# A nanobody interface with immunity protein 22

Target, immunity protein 22 of a Bacillales polymorphic toxin system: MAIYYFLFEAIPHEDNPERKEYSGAFVNCWVNSSDVNFALKSATSYVNDQGWEIIDVDEQNIVNRERYEEDDELEESLDCFDQAVNLGISAIFYTWPYDD

Starting binder, a nanobody (VHH): EVQLAESGGGLVEPGGSLRLSCAASGRDLDSFPLGWGRQAPGKQRELVATIFDYGILYYVDSVKGRFTISRDNAKNTVYLQMNSLKPEDTAVYYCNAFERIEPGTWSLSWGQGTQVTVSS

The site was a β-sheet surface bearing target Phe26, Tyr94 and Trp96, bordered by helices and acidic residues. The binder's CDR2 loop and nearby framework lay against this surface, while its CDR3 loop paired, backbone to backbone, with the target strand containing Phe93 and Thr95. Numbering ran sequentially along each chain, without an antibody scheme.

All structures and effects on binding were computed, and none was measured. Each candidate was made from the best design so far, called the parent sequence.

## CDR2 and CDR3 across the target sheet

Candidate 1 carried I56V in CDR2, where Ile56 had rested against target Tyr5 and Arg67. Its predicted association with the target was on par with the parent sequence, which was retained. Val56 kept target Tyr5 and exchanged Arg67 for Glu59, suggesting that a smaller branched side chain could do the same job.

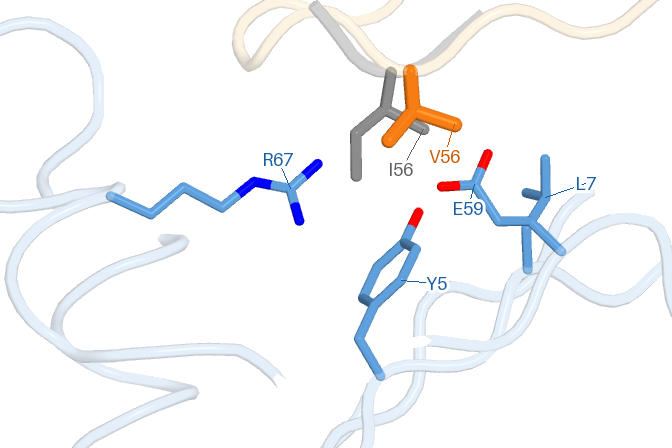
I56V near target Tyr5, Glu59 and Arg67, with the old side chain gray, the new one orange and target residues blue. Each close-up shows one of several predicted models, with close polar atoms joined by dashes; some don't hold up in repeat predictions, and the text doesn't count them.

Candidate 2 combined D30R in CDR1 with G104V, T105L and L108W in CDR3. Binder Asp30 had lacked a steady partner, Gly104 had hydrogen-bonded to target Glu76 and Phe93, Thr105 had grazed Phe93, and Leu108 had engaged Thr95 and Trp96. Per the model, the set probably impaired recognition severely. Trp108 lay against target Trp96 and Pro97 but lost the backbone bond to Thr95, and binder Val104 and Trp106 lacked hydrogen bonds to Glu76. Added bulk may have unseated CDR3, although no single mutation could be blamed.

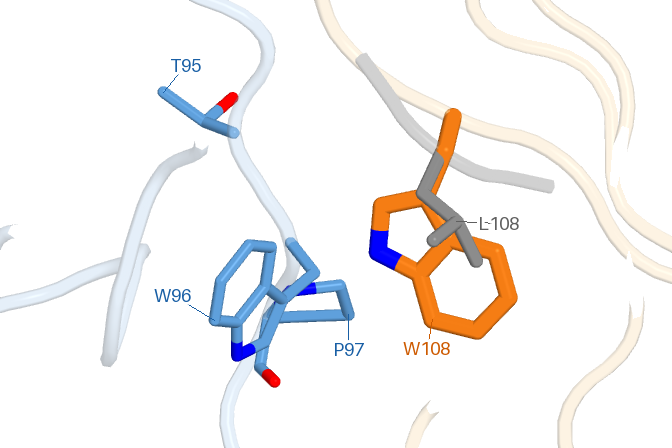
L108W beside target Thr95, Trp96 and Pro97.

Candidate 3 carried Y54R, replacing a CDR2 ring that had leaned on target Tyr68. Our calculations indicated that it strongly disfavored complex formation. Arg54 found no lasting partner, and the binder docked differently. The ring probably helped seat CDR2 in a way that a flexible cation could not, even on an acidic target.

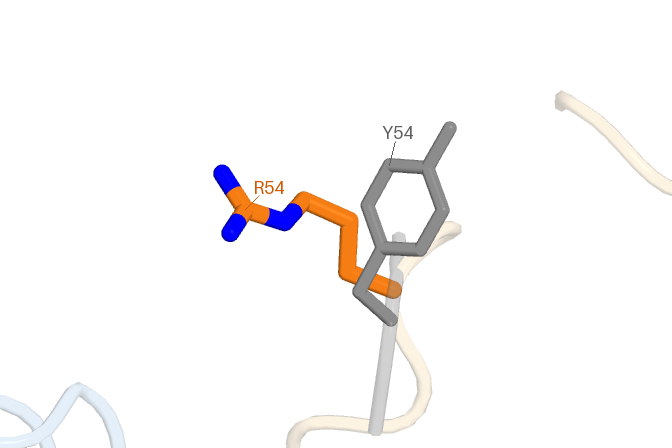
Y54R with the two binders superimposed and no target residue near enough to draw.

Candidate 4 combined Y58K, R100K, T105H and S107N. Binder Tyr58 had contacted target Phe26 and Asp58, Arg100 had formed a salt bridge with Glu76, Thr105 had brushed Phe93, and Ser107 had skimmed Tyr22 and Thr95. Predicted binding persisted essentially unchanged, and the parent sequence stayed. Lys58 formed salt bridges with target Glu9, Asp56 and Asp58, Lys100 held Glu76, and His105 and Asn107 hydrogen-bonded to Thr95. These gains may have been offset by the cost of stripping water from polar groups, or by binder Phe52 losing target Tyr94.

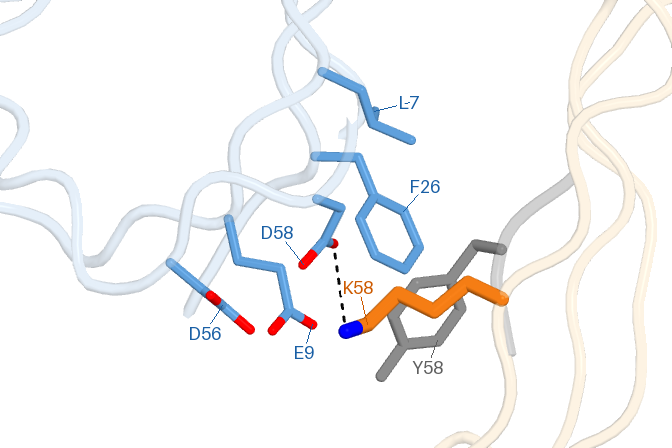
Y58K among target Glu9, Phe26, Asp56 and Asp58.

Candidate 5 carried F52L, I56L, G104L and L108G. In CDR2, Phe52 had covered target Leu7, Phe26 and Tyr94, and Ile56 had met Tyr5 and Arg67. In CDR3, Gly104 and Leu108 had paired with the target strand. Given these mutations, the model expected greatly diminished binding. No reliable docking geometry emerged, so new contacts could not be assigned. Both loops may have been weakened at once.

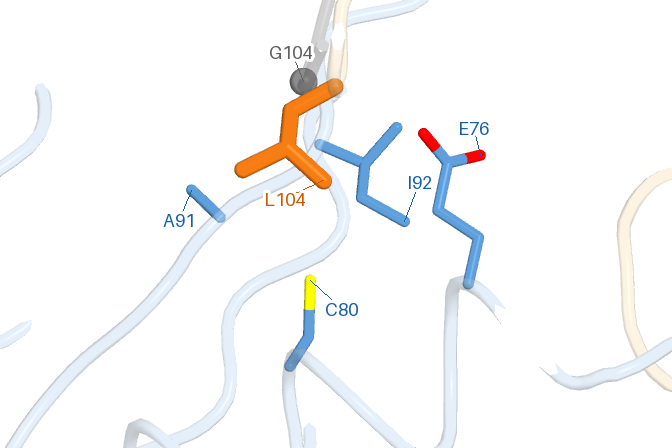
G104L near target Glu76, Cys80 and Ile92.

Candidate 6 combined D30N, Y54R, I56V and S107P. Binder Tyr54 and Ile56 had contacted target Tyr68, Tyr5 and Arg67, whereas Asp30 and Ser107 had touched little or nothing. Predicted association was heavily disfavored relative to the parent sequence, and the binder could not be placed with confidence. Y54R had been damaging alone and could have sufficed here, leaving the proline's effect unknown.

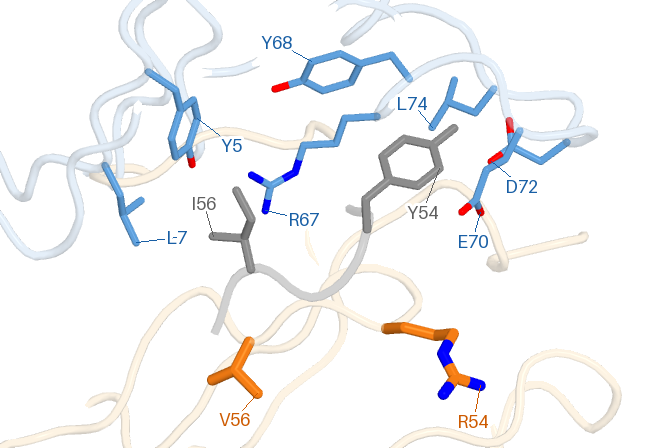
Y54R and I56V overlaid on the parent complex, near target Tyr5, Arg67 and Tyr68.

Candidate 7 carried D53Q, I56N, G104P and L108A. Binder Asp53 had grazed target Ser77, Ile56 had met Tyr5 and Arg67, Gly104 had bonded to Glu76 and Phe93, and Leu108 had engaged Thr95 and Trp96. Per the model, recognition was probably much impaired, and the arrangement of the complex was uncertain. Proline restricts the backbone, while alanine and asparagine offer less nonpolar surface, so several causes were plausible.

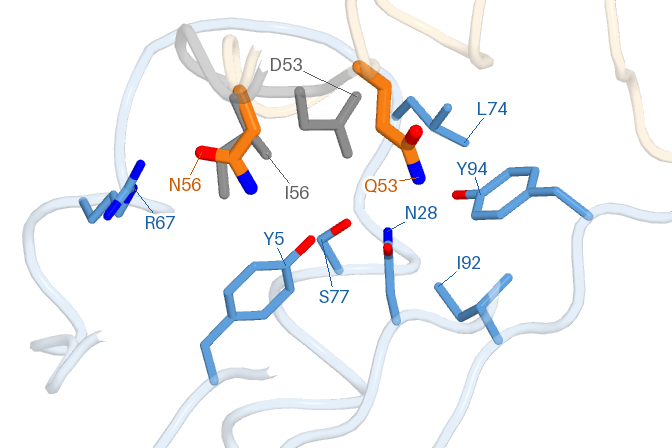
I56N and D53Q overlaid on the parent complex, near target Tyr5, Arg67 and Ser77.

## The CDR3 turn and the aromatic contacts

Candidate 8 carried P103N, at a CDR3 proline that had only brushed target Glu76. Our calculations indicated that it disfavored complex formation. Asn103 made no steady contact. Binder Gly104 lost its hydrogen bonds to target Glu76 and Phe93, and binder Trp106 lost its bond to Glu76 despite gaining some packing. The proline's rigidity probably held its neighbors in position for bonding.

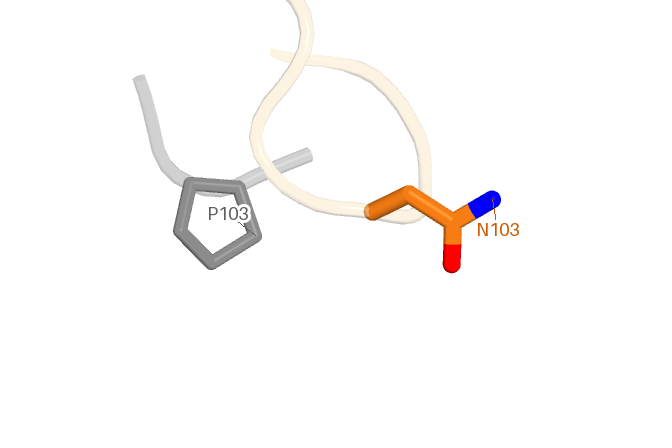
P103N with the two binders superimposed and no target residue within drawing range.

Candidate 9 combined P33L, F52I, R100P and T105R. Binder Pro33 and Phe52 had both contacted target Tyr94, Arg100 had paired with Glu76, and Thr105 had skimmed Phe93. Relative to the parent sequence, computed binding deteriorated. Leu33 kept target Tyr94, but Ile52 reached only Leu7 and Phe26, and Pro100 had no steady partner. Arg105 gained a salt bridge to target Glu18, which apparently did not make up for the other changes.

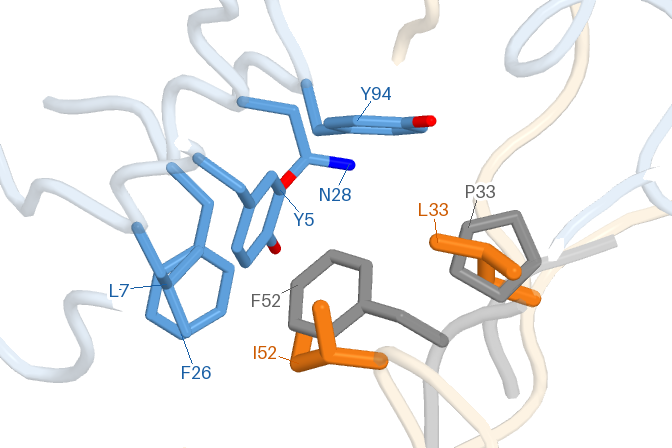
F52I and P33L beside target Leu7, Phe26 and Tyr94.

Candidate 10 carried F52W, Y54N, G104T and S107A. Binder Phe52 had covered the sheet, Tyr54 had met target Tyr68, Gly104 had bonded to Glu76 and Phe93, and Ser107 had made only glancing contact. Given this set, the model expected sharply diminished binding. Trp52 kept the sheet contacts, and Asn54 hydrogen-bonded to target Tyr5 and Ser77. However, binder Phe98 left target Phe26 and Trp96, and Thr104 and Trp106 lacked bonds to Glu76. Those CDR3 losses may have outweighed the CDR2 gains.

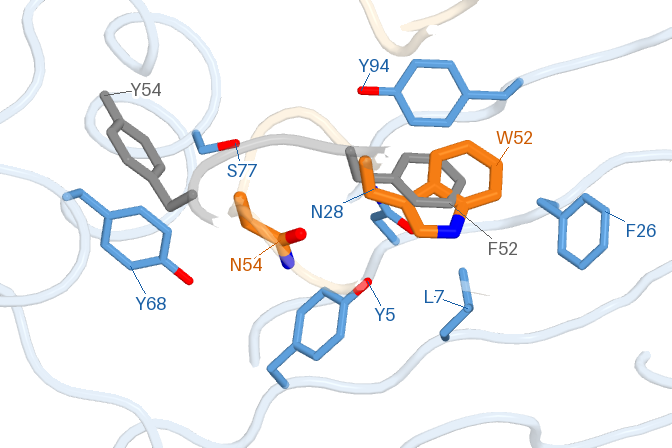
Y54N and F52W with the binders superimposed, near target Tyr5, Phe26, Tyr68 and Tyr94.

Candidate 11 combined Y54N, I56V, Y58F and W106Q. The original CDR2 residues had touched target Tyr68, Tyr5 and Phe26, among others. Binder Trp106 had paired with the target strand, contacted Leu74 and Tyr94, and hydrogen-bonded to Glu76. Predicted association was disfavored relative to the parent sequence. Gln106 preserved the pairing but lost target Leu74 and Glu76, Asn54 lost Tyr68, and Phe58 stayed on Phe26. Since I56V alone had been neutral, removing the rings at binder positions 54 and 106 seemed the likelier cost.

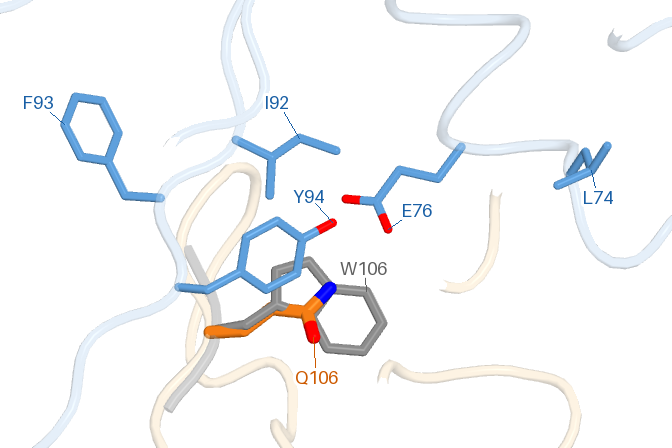
W106Q among target Leu74, Glu76, Phe93 and Tyr94.

Candidate 12 carried P33T, D53N, Y54V and I56N. Binder Pro33 had rested on target Tyr94, Asp53 had brushed Ser77, and Tyr54 and Ile56 had covered Tyr68, Tyr5 and Arg67. Per the model, these mutations probably impaired recognition greatly. With no dependable structure to inspect, reduced nonpolar packing by CDR1 and CDR2 remained a conjecture.

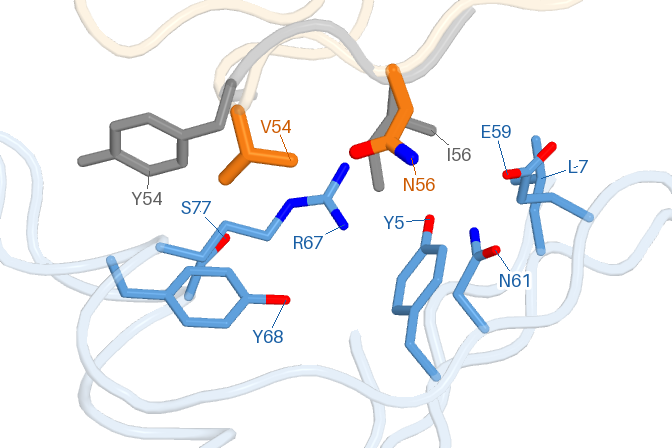
Y54V and I56N overlaid on the parent complex, near target Tyr5, Arg67 and Tyr68.

## The helical flank and the acidic rim

Candidate 13 carried G104R, at the CDR3 glycine whose backbone had bonded to target Glu76 and Phe93. Our calculations indicated that it favored complex formation, and this candidate became the parent sequence. Arg104 kept those bonds, lay along target Glu76, Cys80 and Ile92, and hydrogen-bonded to Gln83. Its long, unbranched stem probably filled space between helix and strand while delivering a polar tip to a partner. Valine, leucine, proline and threonine lacked that reach, though they had been tried only alongside other mutations.

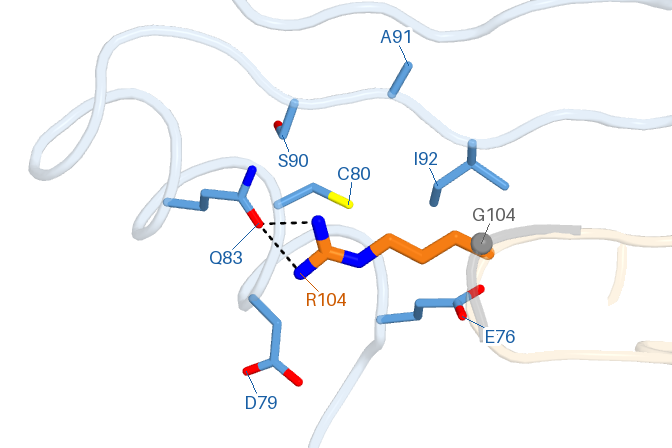
G104R among target Glu76, Cys80, Gln83 and Ile92.

Candidate 14 combined D30G, P33L, Y58F and L108F. Binder Asp30 had sat near the like-charged target Glu73, Pro33 on Tyr94, Tyr58 on Glu9, Phe26 and Asp58, and Leu108 on Thr95 and Trp96. Relative to the parent sequence, predicted binding deteriorated drastically. The binder moved, placing Leu33 on target Leu87, Phe58 on Val31, Gly88 and Ile89, and Phe108 on Asn86. P33L and Y58F had appeared earlier without such a shift, which cast some suspicion on L108F without isolating it.

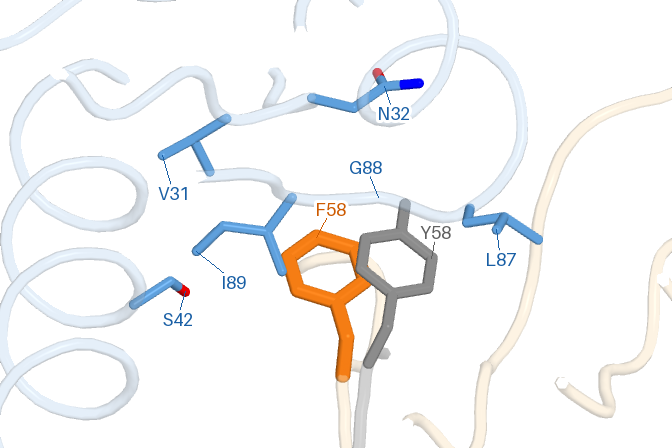
Y58F with the binders superimposed, near target Val31, Gly88 and Ile89.

Candidate 15 carried Y58W, where the binder's tyrosine had contacted target Glu9, Phe26 and Asp58. Given this mutation, the model expected essentially unaltered binding, and it was not adopted. Trp58 added packing with target Leu7 and hydrogen bonds to Glu9 and Asp58. Elsewhere, binder Tyr54 traded target Arg67 for Asn28, and binder Asp53 lost its bond to Ser77, so gains and losses may have canceled.

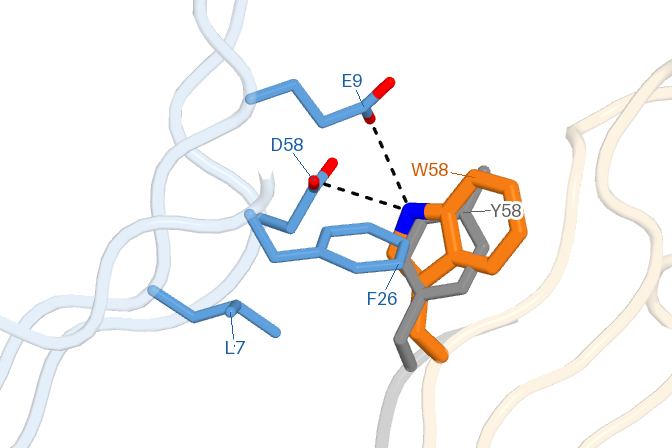
Y58W beside target Leu7, Glu9, Phe26 and Asp58.

## The paired strand and the CDR2 edge

Candidate 16 carried S107E, at a serine that had lightly touched target Tyr22 and Thr95. Predicted association was on par with the parent sequence, which was kept. Glu107 lay against target Tyr22 and hydrogen-bonded to it, but also approached Glu21. Charge repulsion may have offset the new bond.

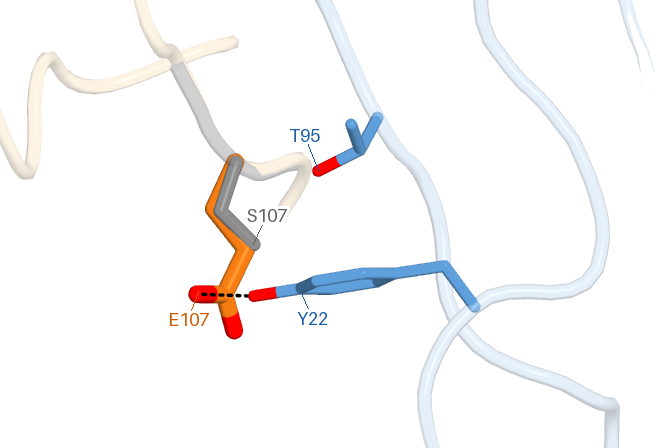
S107E beside target Tyr22 and Thr95.

Candidate 17 combined F52L, F98V, S107R and L108D. Binder Phe52 and Phe98 had together covered target Leu7, Phe26, Tyr94 and Trp96, Ser107 had grazed Tyr22 and Thr95, and Leu108 had engaged Thr95 and Trp96. Per the model, recognition was probably severely impaired, and no trustworthy complex emerged. Removing aromatic rings and putting a charge in place of leucine plausibly left a poor match for the hydrophobic sheet.

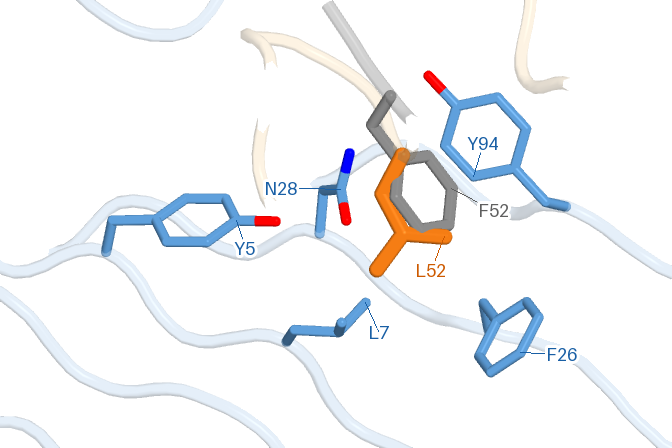
F52L overlaid on the parent complex, near target Leu7, Phe26 and Tyr94.

Candidate 18 carried Y58W, T105R, W106Y and L108I. Binder Tyr58 had contacted target Glu9, Phe26 and Asp58, and Thr105 had brushed Phe93. Along the paired strand, Trp106 had engaged target Glu76 and Tyr94, and Leu108 had covered Trp96. Predicted binding improved, and this candidate became the parent sequence. Trp58 hydrogen-bonded to target Glu9 and Asp58, and Arg105 formed a salt bridge with Glu18. Tyr106 kept the Glu76 hydrogen bond and added packing with Glu76 and Ile92, while Ile108 preserved leucine's contacts. Y58W alone had been neutral, so the gain probably required CDR3 changes, which added contacts without disturbing the pairing. Their individual shares were unresolved.

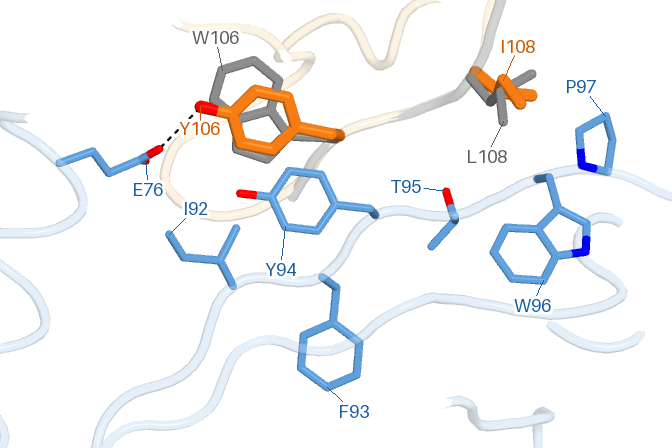
W106Y and L108I along target Glu76, Ile92, Tyr94, Thr95 and Trp96.

Candidate 19 carried I56V, in a background where binder Ile56 had touched target Tyr5 and Glu59. Computed binding persisted about unchanged, and the parent sequence stayed. Val56 kept only target Tyr5, suggesting that the Glu59 contact contributed little.

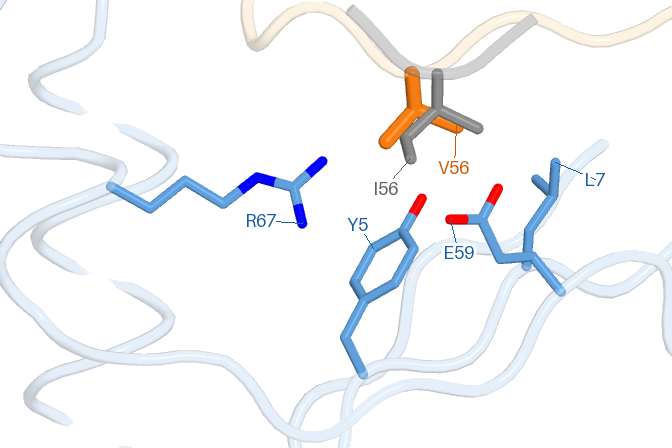
I56V near target Tyr5, Leu7 and Glu59.

## The whole interface

Candidate 18 was the best design, carrying Y58W, G104R, T105R, W106Y and L108I. Its interface was modelled with confidence, and its predicted binding was far better than that of the starting nanobody.

Final sequence: EVQLAESGGGLVEPGGSLRLSCAASGRDLDSFPLGWGRQAPGKQRELVATIFDYGILWYVDSVKGRFTISRDNAKNTVYLQMNSLKPEDTAVYYCNAFERIEPRRYSISWGQGTQVTVSS

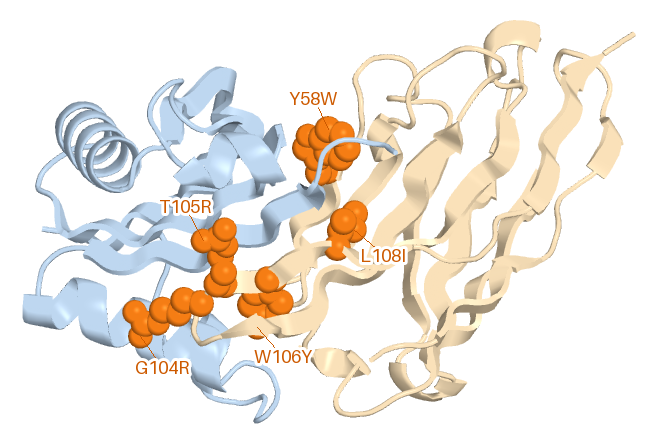
The final complex, with the target pale blue, the binder pale orange and side chains that differ from the start as orange spheres.

The predictions favored a binder that covered target Phe26, Tyr94 and Trp96 with nonpolar side chains, supplied here by Pro33, Leu47, Phe52, Phe98 and leucine or isoleucine at 108. They also favored tyrosine at binder position 54 and intact CDR3 backbone pairing with target Phe93 and Thr95, apparently supported by binder Pro103. Binder position 106 suited an aromatic ring able to hydrogen-bond to target Glu76.

Around that core, the preferred design matched long basic side chains to specific partners. Binder Arg104, the only mutation predicted to help on its own, reached target Gln83, while binder Arg45, Arg100 and Arg105 met target Asp99, Glu76 and Glu18, respectively. The binder tolerated valine at 56, lysine or tryptophan at 58, and asparagine or glutamate at 107, but extra polar contacts at 58 and 107 brought no computed gain by themselves.

The predictions argued against arginine at binder position 54 and asparagine at 103. On the weaker evidence of combined mutations, they also disfavored removing the rings at 52, 98 or 106, placing a tiny, charged or aromatic residue at 108, and giving up the hydrogen bonds to target Glu76.